The site on this CENP-V/GFA domain-containing protein posed a familiar chemical problem. Its strands and loops mixed nonpolar side chains with charged and hydroxyl-bearing ones, so a binder had to cover the former without leaving the latter cut off from water. The binder was a 125-residue nanobody (VHH), numbered here sequentially rather than by an antibody scheme. All structures and changes in binding came from a computational model, not from measurement.

Target sequence: MSTTEKSYICSCHCGAVKAECLLPDAITVQECNCSMCQKLGFQHIIVPTSRFRLIQGADAITTYTFNTGVAKHTFCSRCGVKPFYTPRSNPDGFSVNLRCLETRPPRVTLEPFDGQNWEQHADSLRHLSE

Starting nanobody: QVQLVESGGGVVQPGRSLRLSCAASGSTSSIQAMGWYRQAPGKQRELVASIHVVLGLENYADSVKGRFTISRDNSKNTMYLQMNSLKPEDTAVYYCYAIVYLLRNGRFEPGKKYWGQGTQVTVSS

Predicted structure:
């Protein structure tokens, strides 16, 4: 049950950008309080690159960076939605926005993450992209 | 199947530069991402830099940002790591890796990670 991964589609609003990710039935979702995440209401499902693939829309992605430039914020250039991105905590993976999944896993646990004090807490997330 | 061969490692003095190469062969059209990990004696393997082939995104560990540059030559299926301003703490075996996506009967399955044999980089005075 919880060890079997299933396919989930993550998309922007207009459909130009779509990705597929493999998730177990039970996921933990990080809610970050940093300025970008507050503006977006982004709910983080962190996955390794091996469980993520872009289906379409490579040419419809605008990438935004700020501060250290480690995080690569990838928005749909047509509708502005950010369905996924490469977060500072897990540059070897992706953060998929739970709000952008077309269907969601049956068991979702939301956990707060203090992104305003990132250096103190980021190591707690590292295993999620491994 | 994908095969990865690293080259360019060596012994250098602090402050100097090295350029690592990783040549990919085999079924290279399915590579989604490539990058470098390193492992120093007694330490866990850590990501150094990666590049996502489709998205064109480059990522770096904080400890090497501004000093190391990853790049890729698609015509040669070769990835490079330019390492400038080397420090003793950069001493490690550097491993090239690639992530290859897997579709089975049209279904996406967890991708496979392939590793090179490693190349030693030693920075000492």
């Amino acid at each position: 049950m919880s060890t079997t991964e299933k396919s989930y589609i993550c998309s922007c609003h207009c459909g130009a950008v779509k990705a597929e990710c493999l998730l177990p039935d039970a996921i933990t979702v990080q809610e970050c309080n940093c300025s970008m995440c507050q503006k977006l209401g982004f709910q983080h499902i962190i996955v390794p690159t091996s469980r993520f693939r872009l289906i379409q829309g490579a040419d419809a992605i605008t990438t935004y960076t700020f501060n250290t430039g480690v995080a690569k914020h990838t928005f749909c250039s047509r509708c502005g939605v950010k369905p996924f991105y490469t977060p500072r905590s897990n540059p070897d993976g992706f953060s998929v926005n739970l709000r952008c999944l077309e269907t969601r896993p049956p068991r979702v646990t939301l956990e707060p993450f203090d992104g305003q004090n990132w250096e103190q807490h980021a190591d707690s997330l590292r295993h999620l992209s491994e | 199947q994908v095969q990865l061969v690293e080259s360019g490692g060596g012994v250098v003095q602090p402050g100097r530069s090295l350029r690592l190469s990783c040549a990919a062969s085999g079924s290279t059209s399915s590579i989604q991402a490539m990058g470098w990990y390193r492992q120093a004696p007694g330490k866990q393997r850590e990501l150094v830099a990666s590049i996502h082939v489709v998205l064109g995104l480059e990522n770096y560990a904080d400890s090497v940002k501004g000093r190391f540059t990853i790049s890729r030559d698609n015509s040669k299926n070769t990835m490079y790591l330019q390492m400038n301003s080397l420090k003793p703490e950069d001493t490690a075996v550097y491993y090239c890796y690639a992530i290859v996506y897997l579709l089975r009967n049209g279904r996406f399955e967890p991708g496979k990670k392939y590793w090179g044999q490693g190349t030693q980089v030693t920075v000492s005075s």

In the starting model, the binder's CDR2 loop lay against target Leu54, Phe94 and their neighbours, while CDR3 covered target Glu20, Leu22 and the stretch from Thr49 to Arg53. Each mutant was compared with the baseline, the best design up to that point.

## Mutant 1

The predicted effect of V54K+E109L+G111A was that binding became neither stronger nor weaker. In CDR2, binder Val54 had rested on target Leu54, which lysine only grazed. In CDR3, binder residue 109 stayed marginal, while Ala111 preserved glycine's backbone hydrogen bond to target Ser50 and added packing there. Binder Gln32 also met target Arg53. Small gains and losses may have cancelled, and the baseline stood.

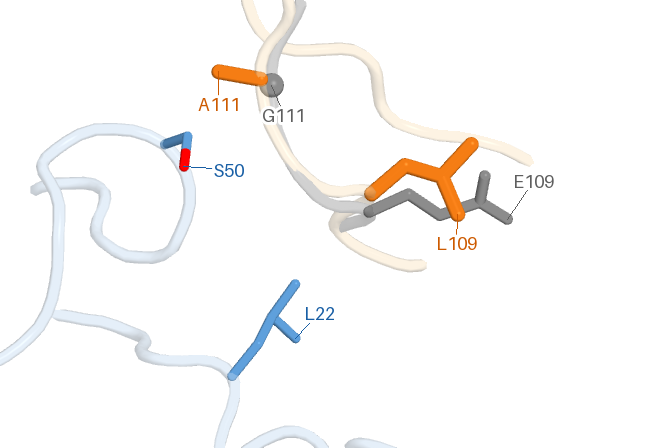
G111A and E109L near target Leu22 and Ser50, with old side chains in gray, new ones in orange and target residues in blue. Here and below, any dashes link polar atoms that lie close in one sampled model; some don't hold up in repeat predictions, and the text doesn't count them.

## Mutant 2

For S50Q+L55S+I99H, the interface was predicted to bind far worse. Binder Ser50 had hardly reached target Pro91, but binder Leu55 had covered target Leu54 and Phe94, and binder Ile99 had lain against target Thr49 and Ser50. The mutant had no reliable docked structure. Making two packing residues polar was a plausible cause, though no single substitution could be blamed.

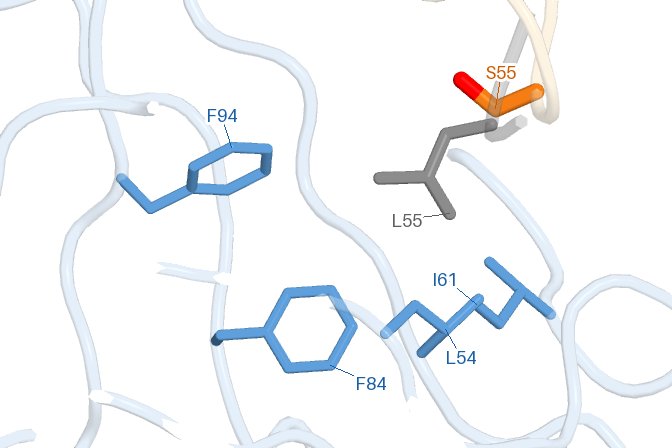
L55S, overlaid on the earlier design's pose, with target Leu54, Ile61, Phe84 and Phe94.

## Mutant 3

In short, E58D+F108K+G111N was predicted to give much weaker binding. Binder Glu58 had been peripheral, whereas binder Phe108 had nestled among target Glu20, Leu22, Arg51, Phe52 and Arg53. The model could not place this mutant with confidence. Lysine beside two arginines would poorly replace that ring, but asparagine at binder position 111 might also have crowded target Ser50.

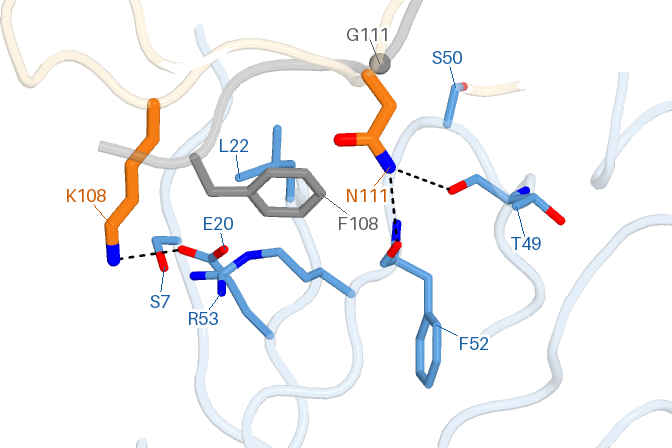
F108K and G111N with target Glu20, Leu22, Ser50, Phe52 and Arg53.

## Mutant 4

With L57F, the complex was expected to be about as stable as before. The new CDR2 ring touched the same target residues as leucine: Thr63, Lys72 and Thr74. This surface apparently had room for a larger group without rewarding it, and leucine was retained.

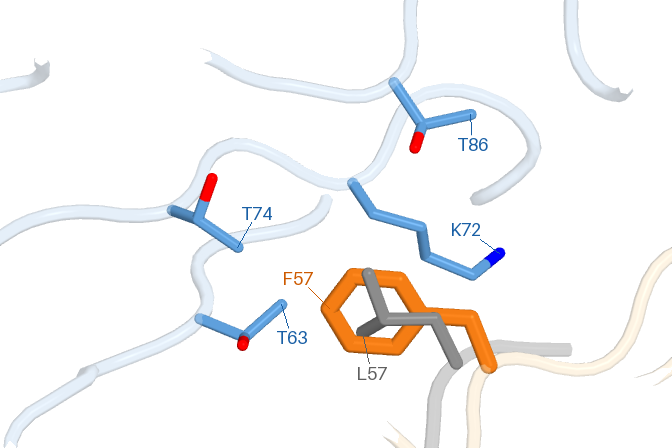
L57F with target Thr63, Lys72, Thr74 and Thr86.

## Mutant 5

E58Q was likely a wash. Glutamate and glutamine at this CDR2 position both merely brushed target Lys72. Removing the charge cost nothing evident, suggesting that the two residues had formed no important ion pair. The baseline kept glutamate.

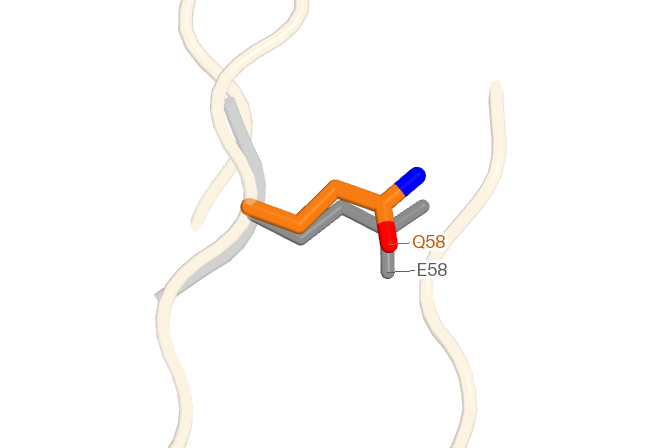
E58Q, with no target residue close enough to be drawn.

## Mutant 6

The reading on H52F was a predicted gain in affinity. Histidine in CDR2 had packed only on target Phe94, but phenylalanine reached target Thr49 and Phe52 as well. A nonpolar ring presumably suited these aromatic neighbours better than an imidazole, whose nitrogens need hydrogen-bond partners.

Nearby contacts shifted too. Binder Leu55 exchanged target Phe94 for Ala58 and Ile61, and binder Asn59 gained target Thr86. Binder Leu57 left target Lys72, and binder Lys65 lost a hydrogen bond to the backbone of target Thr68. This mutant became the baseline.

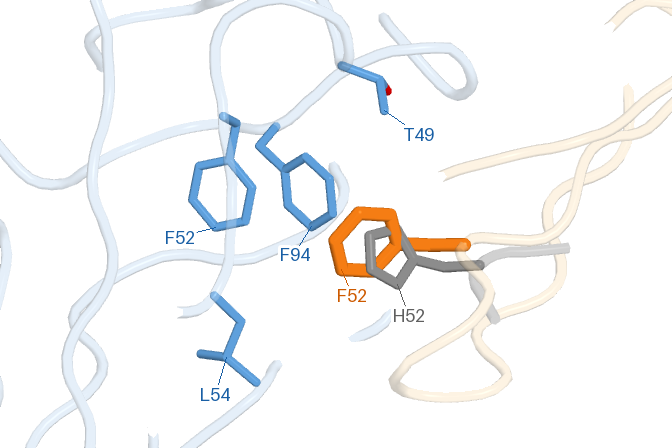
H52F with target Thr49, Phe52, Leu54 and Phe94.

## Mutant 7

E109V was predicted to leave binding essentially unchanged. Like glutamate, valine at this CDR3 position scarcely touched target Leu22 and Ser50, so its chemistry probably mattered little. Binder Gln32 met target Arg53 and binder Lys65 regained its bond to target Thr68, without evident benefit. The substitution was set aside.

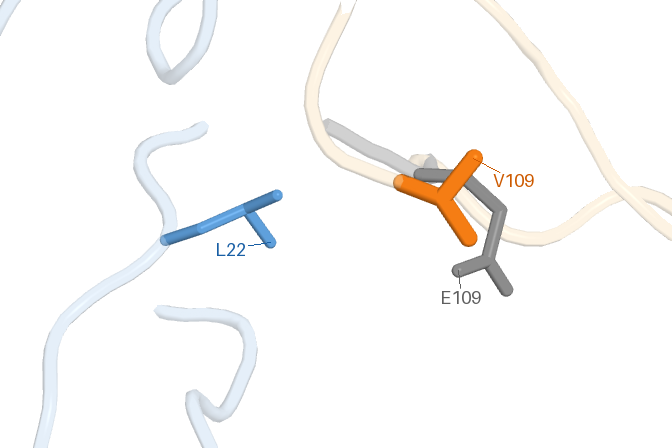
E109V beside target Leu22.

## Mutant 8

The L57A mutant was computed to bind worse and was dropped. Binder Leu57 had leaned on target Thr74, whereas alanine made no lasting contact. Binder Leu55 also lost target Ile61, and binder Asn59 lost target Thr86. Since phenylalanine had been tolerated here, the position seemed to need enough bulk to reach the target and steady its CDR2 neighbours.

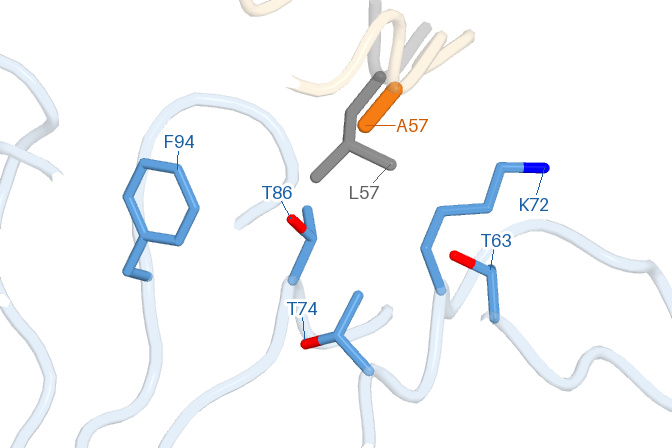
L57A with target Thr63, Lys72, Thr74, Thr86 and Phe94.

## Mutant 9

The computed verdict on L55R was far worse binding. Binder Leu55 had sat against target Leu54, Ala58 and Ile61, and with arginine no trustworthy complex emerged. Those aliphatic residues could offer a charged group little in return for its lost water. A need for nonpolar character here would also fit the earlier mutant containing L55S. Leucine stayed.

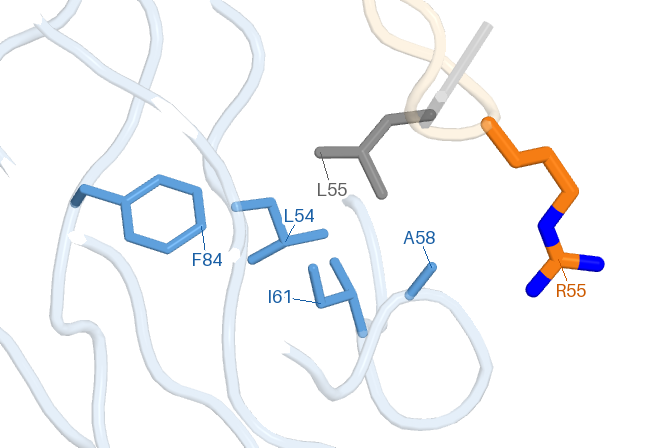
L55R with target Leu54, Ala58, Ile61 and Phe84.

## Mutant 10

Given F52Y+I99H+F108P, the complex was expected to be much less stable. All three binder positions had been packed against the target, and the mutant's docking was too uncertain to yield contacts. Tyrosine brought a hydroxyl toward the target's aromatic patch, histidine put a polar ring by target Thr49 and Ser50, and proline removed CDR3's most widely engaged side chain. Their separate costs remained unknown.

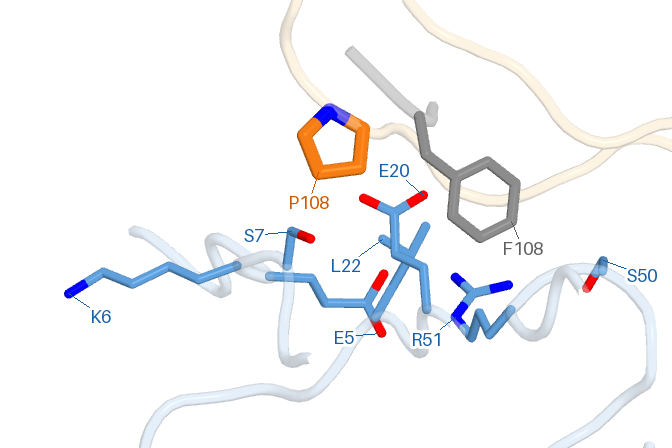
F108P with target Glu20, Leu22, Ser50 and Arg51.

## Mutant 11

L103F was likely an improvement. Leucine in CDR3 had only skimmed target Arg53, whereas phenylalanine packed against it. An aromatic face can lie along an arginine and attract its positive charge, which may explain the predicted gain. The substitution joined H52F in the baseline.

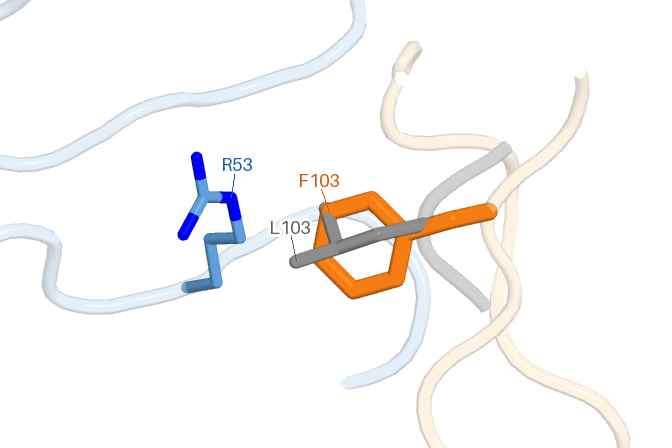
L103F beside target Arg53.

## Mutant 12

G111H brought a large loss of modelled affinity. Histidine kept the backbone hydrogen bond to target Ser50, packed on that residue and added a bond to the backbone of target Phe52, so the contacts did not explain the result. Crowding, loop strain or burial of the polar ring were possibilities, consistent with how the earlier mutants containing G111A and G111N had fared. Glycine was kept.

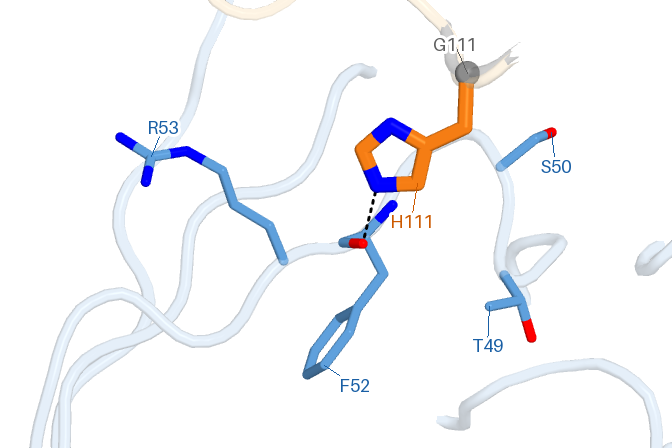
G111H with target Thr49, Ser50, Phe52 and Arg53.

## Mutant 13

The predicted effect of F52L+Y101N+F108L was much weaker binding. Binder Leu52 held target Phe94 but lost Thr49 and Phe52. Binder Tyr101 had packed on target Arg53, which asparagine hardly reached, and binder Leu108 lost target Arg51. Binder Val54 and Asn59 also gave up packing contacts. Smaller side chains apparently covered the site less well, although the loss could not be apportioned among the three.

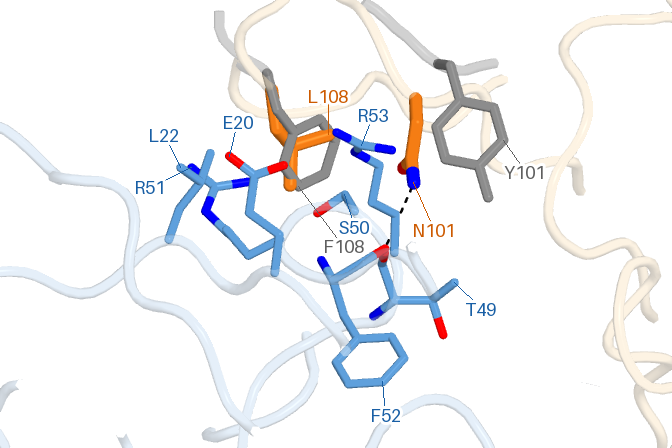
F108L and Y101N with target Glu20, Leu22, Arg51, Phe52 and Arg53.

## Mutant 14

For Y101R, the interface was predicted to bind about as well as before. Arginine in CDR3 touched target Arg53 more lightly than tyrosine had, while binder Gln32 moved into contact with it, perhaps compensating. The like charges carried no evident penalty, but the baseline retained tyrosine.

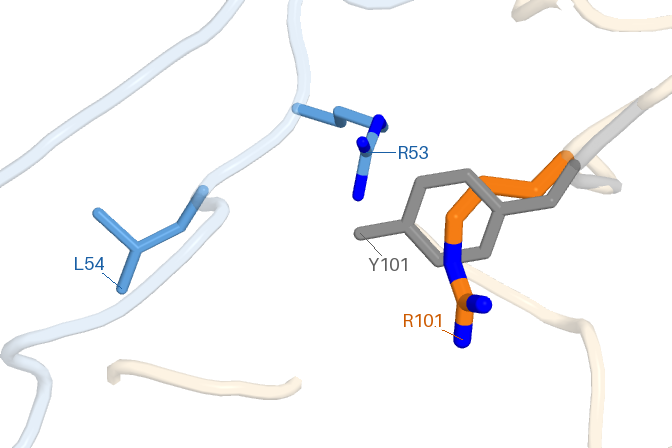
Y101R with target Arg53 and Leu54.

## Mutant 15

In brief, V54I+Y101R+E109V was expected to give better binding. Binder Ile54 kept valine's contact with target Leu54 and extended to Ala58. Binder Arg101 packed on target Arg53 as tyrosine had, joined by binder Gln32, while binder Val109 remained peripheral. Y101R and E109V had each been neutral alone, making the added nonpolar contact an attractive explanation. However, V54I was never tested alone, so the gain belonged to the combination, which was carried forward.

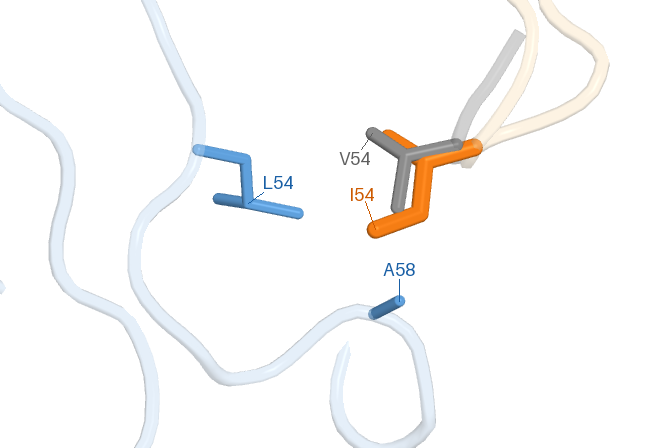
V54I with target Leu54 and Ala58.

## The resulting design

The best design overall carried H52F+V54I+Y101R+L103F+E109V. It was predicted to bind far better than the starting nanobody, with moderate confidence in the modelled interface.

Final sequence: QVQLVESGGGVVQPGRSLRLSCAASGSTSSIQAMGWYRQAPGKQRELVASIFVILGLENYADSVKGRFTISRDNSKNTMYLQMNSLKPEDTAVYYCYAIVRLFRNGRFVPGKKYWGQGTQVTVSS

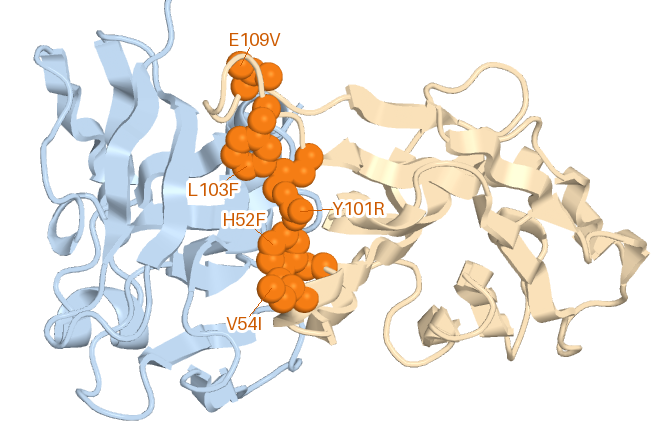
The whole final complex, with the target in pale blue, the binder in pale orange and side chains that differ from the start as orange spheres.

## What the target asked of a binder

The predictions favored a nonpolar CDR2 surface. Phenylalanine at binder position 52 suited target Phe52 and Phe94, while binder Ile54 and Leu55 covered the aliphatic patch around target Leu54 and Ala58. Binder position 57 needed some bulk against target Thr74, with leucine or phenylalanine serving equally.

In CDR3, the predictions favored phenylalanine at 103 against target Arg53 and a small residue at 111, whose backbone bonded to target Ser50. Binder Phe108, spanning target Leu22 and its neighbours, and Ile99, on target Thr49 and Ser50, appeared worth preserving, though both were only replaced alongside other substitutions. Binder position 101 accepted tyrosine or arginine, and the side chains at 58 and 109 seemed permissive.

Polar contacts completed the final model, although their value went untested: binder Gln32 bonded to the target backbone at Thr49 and Phe52, binder Tyr37 bonded to target Asp92, and binder Asp62 paired with target Arg88. The predictions argued against arginine at binder position 55, alanine at 57, histidine at 111, and making several packing residues smaller or more polar at once.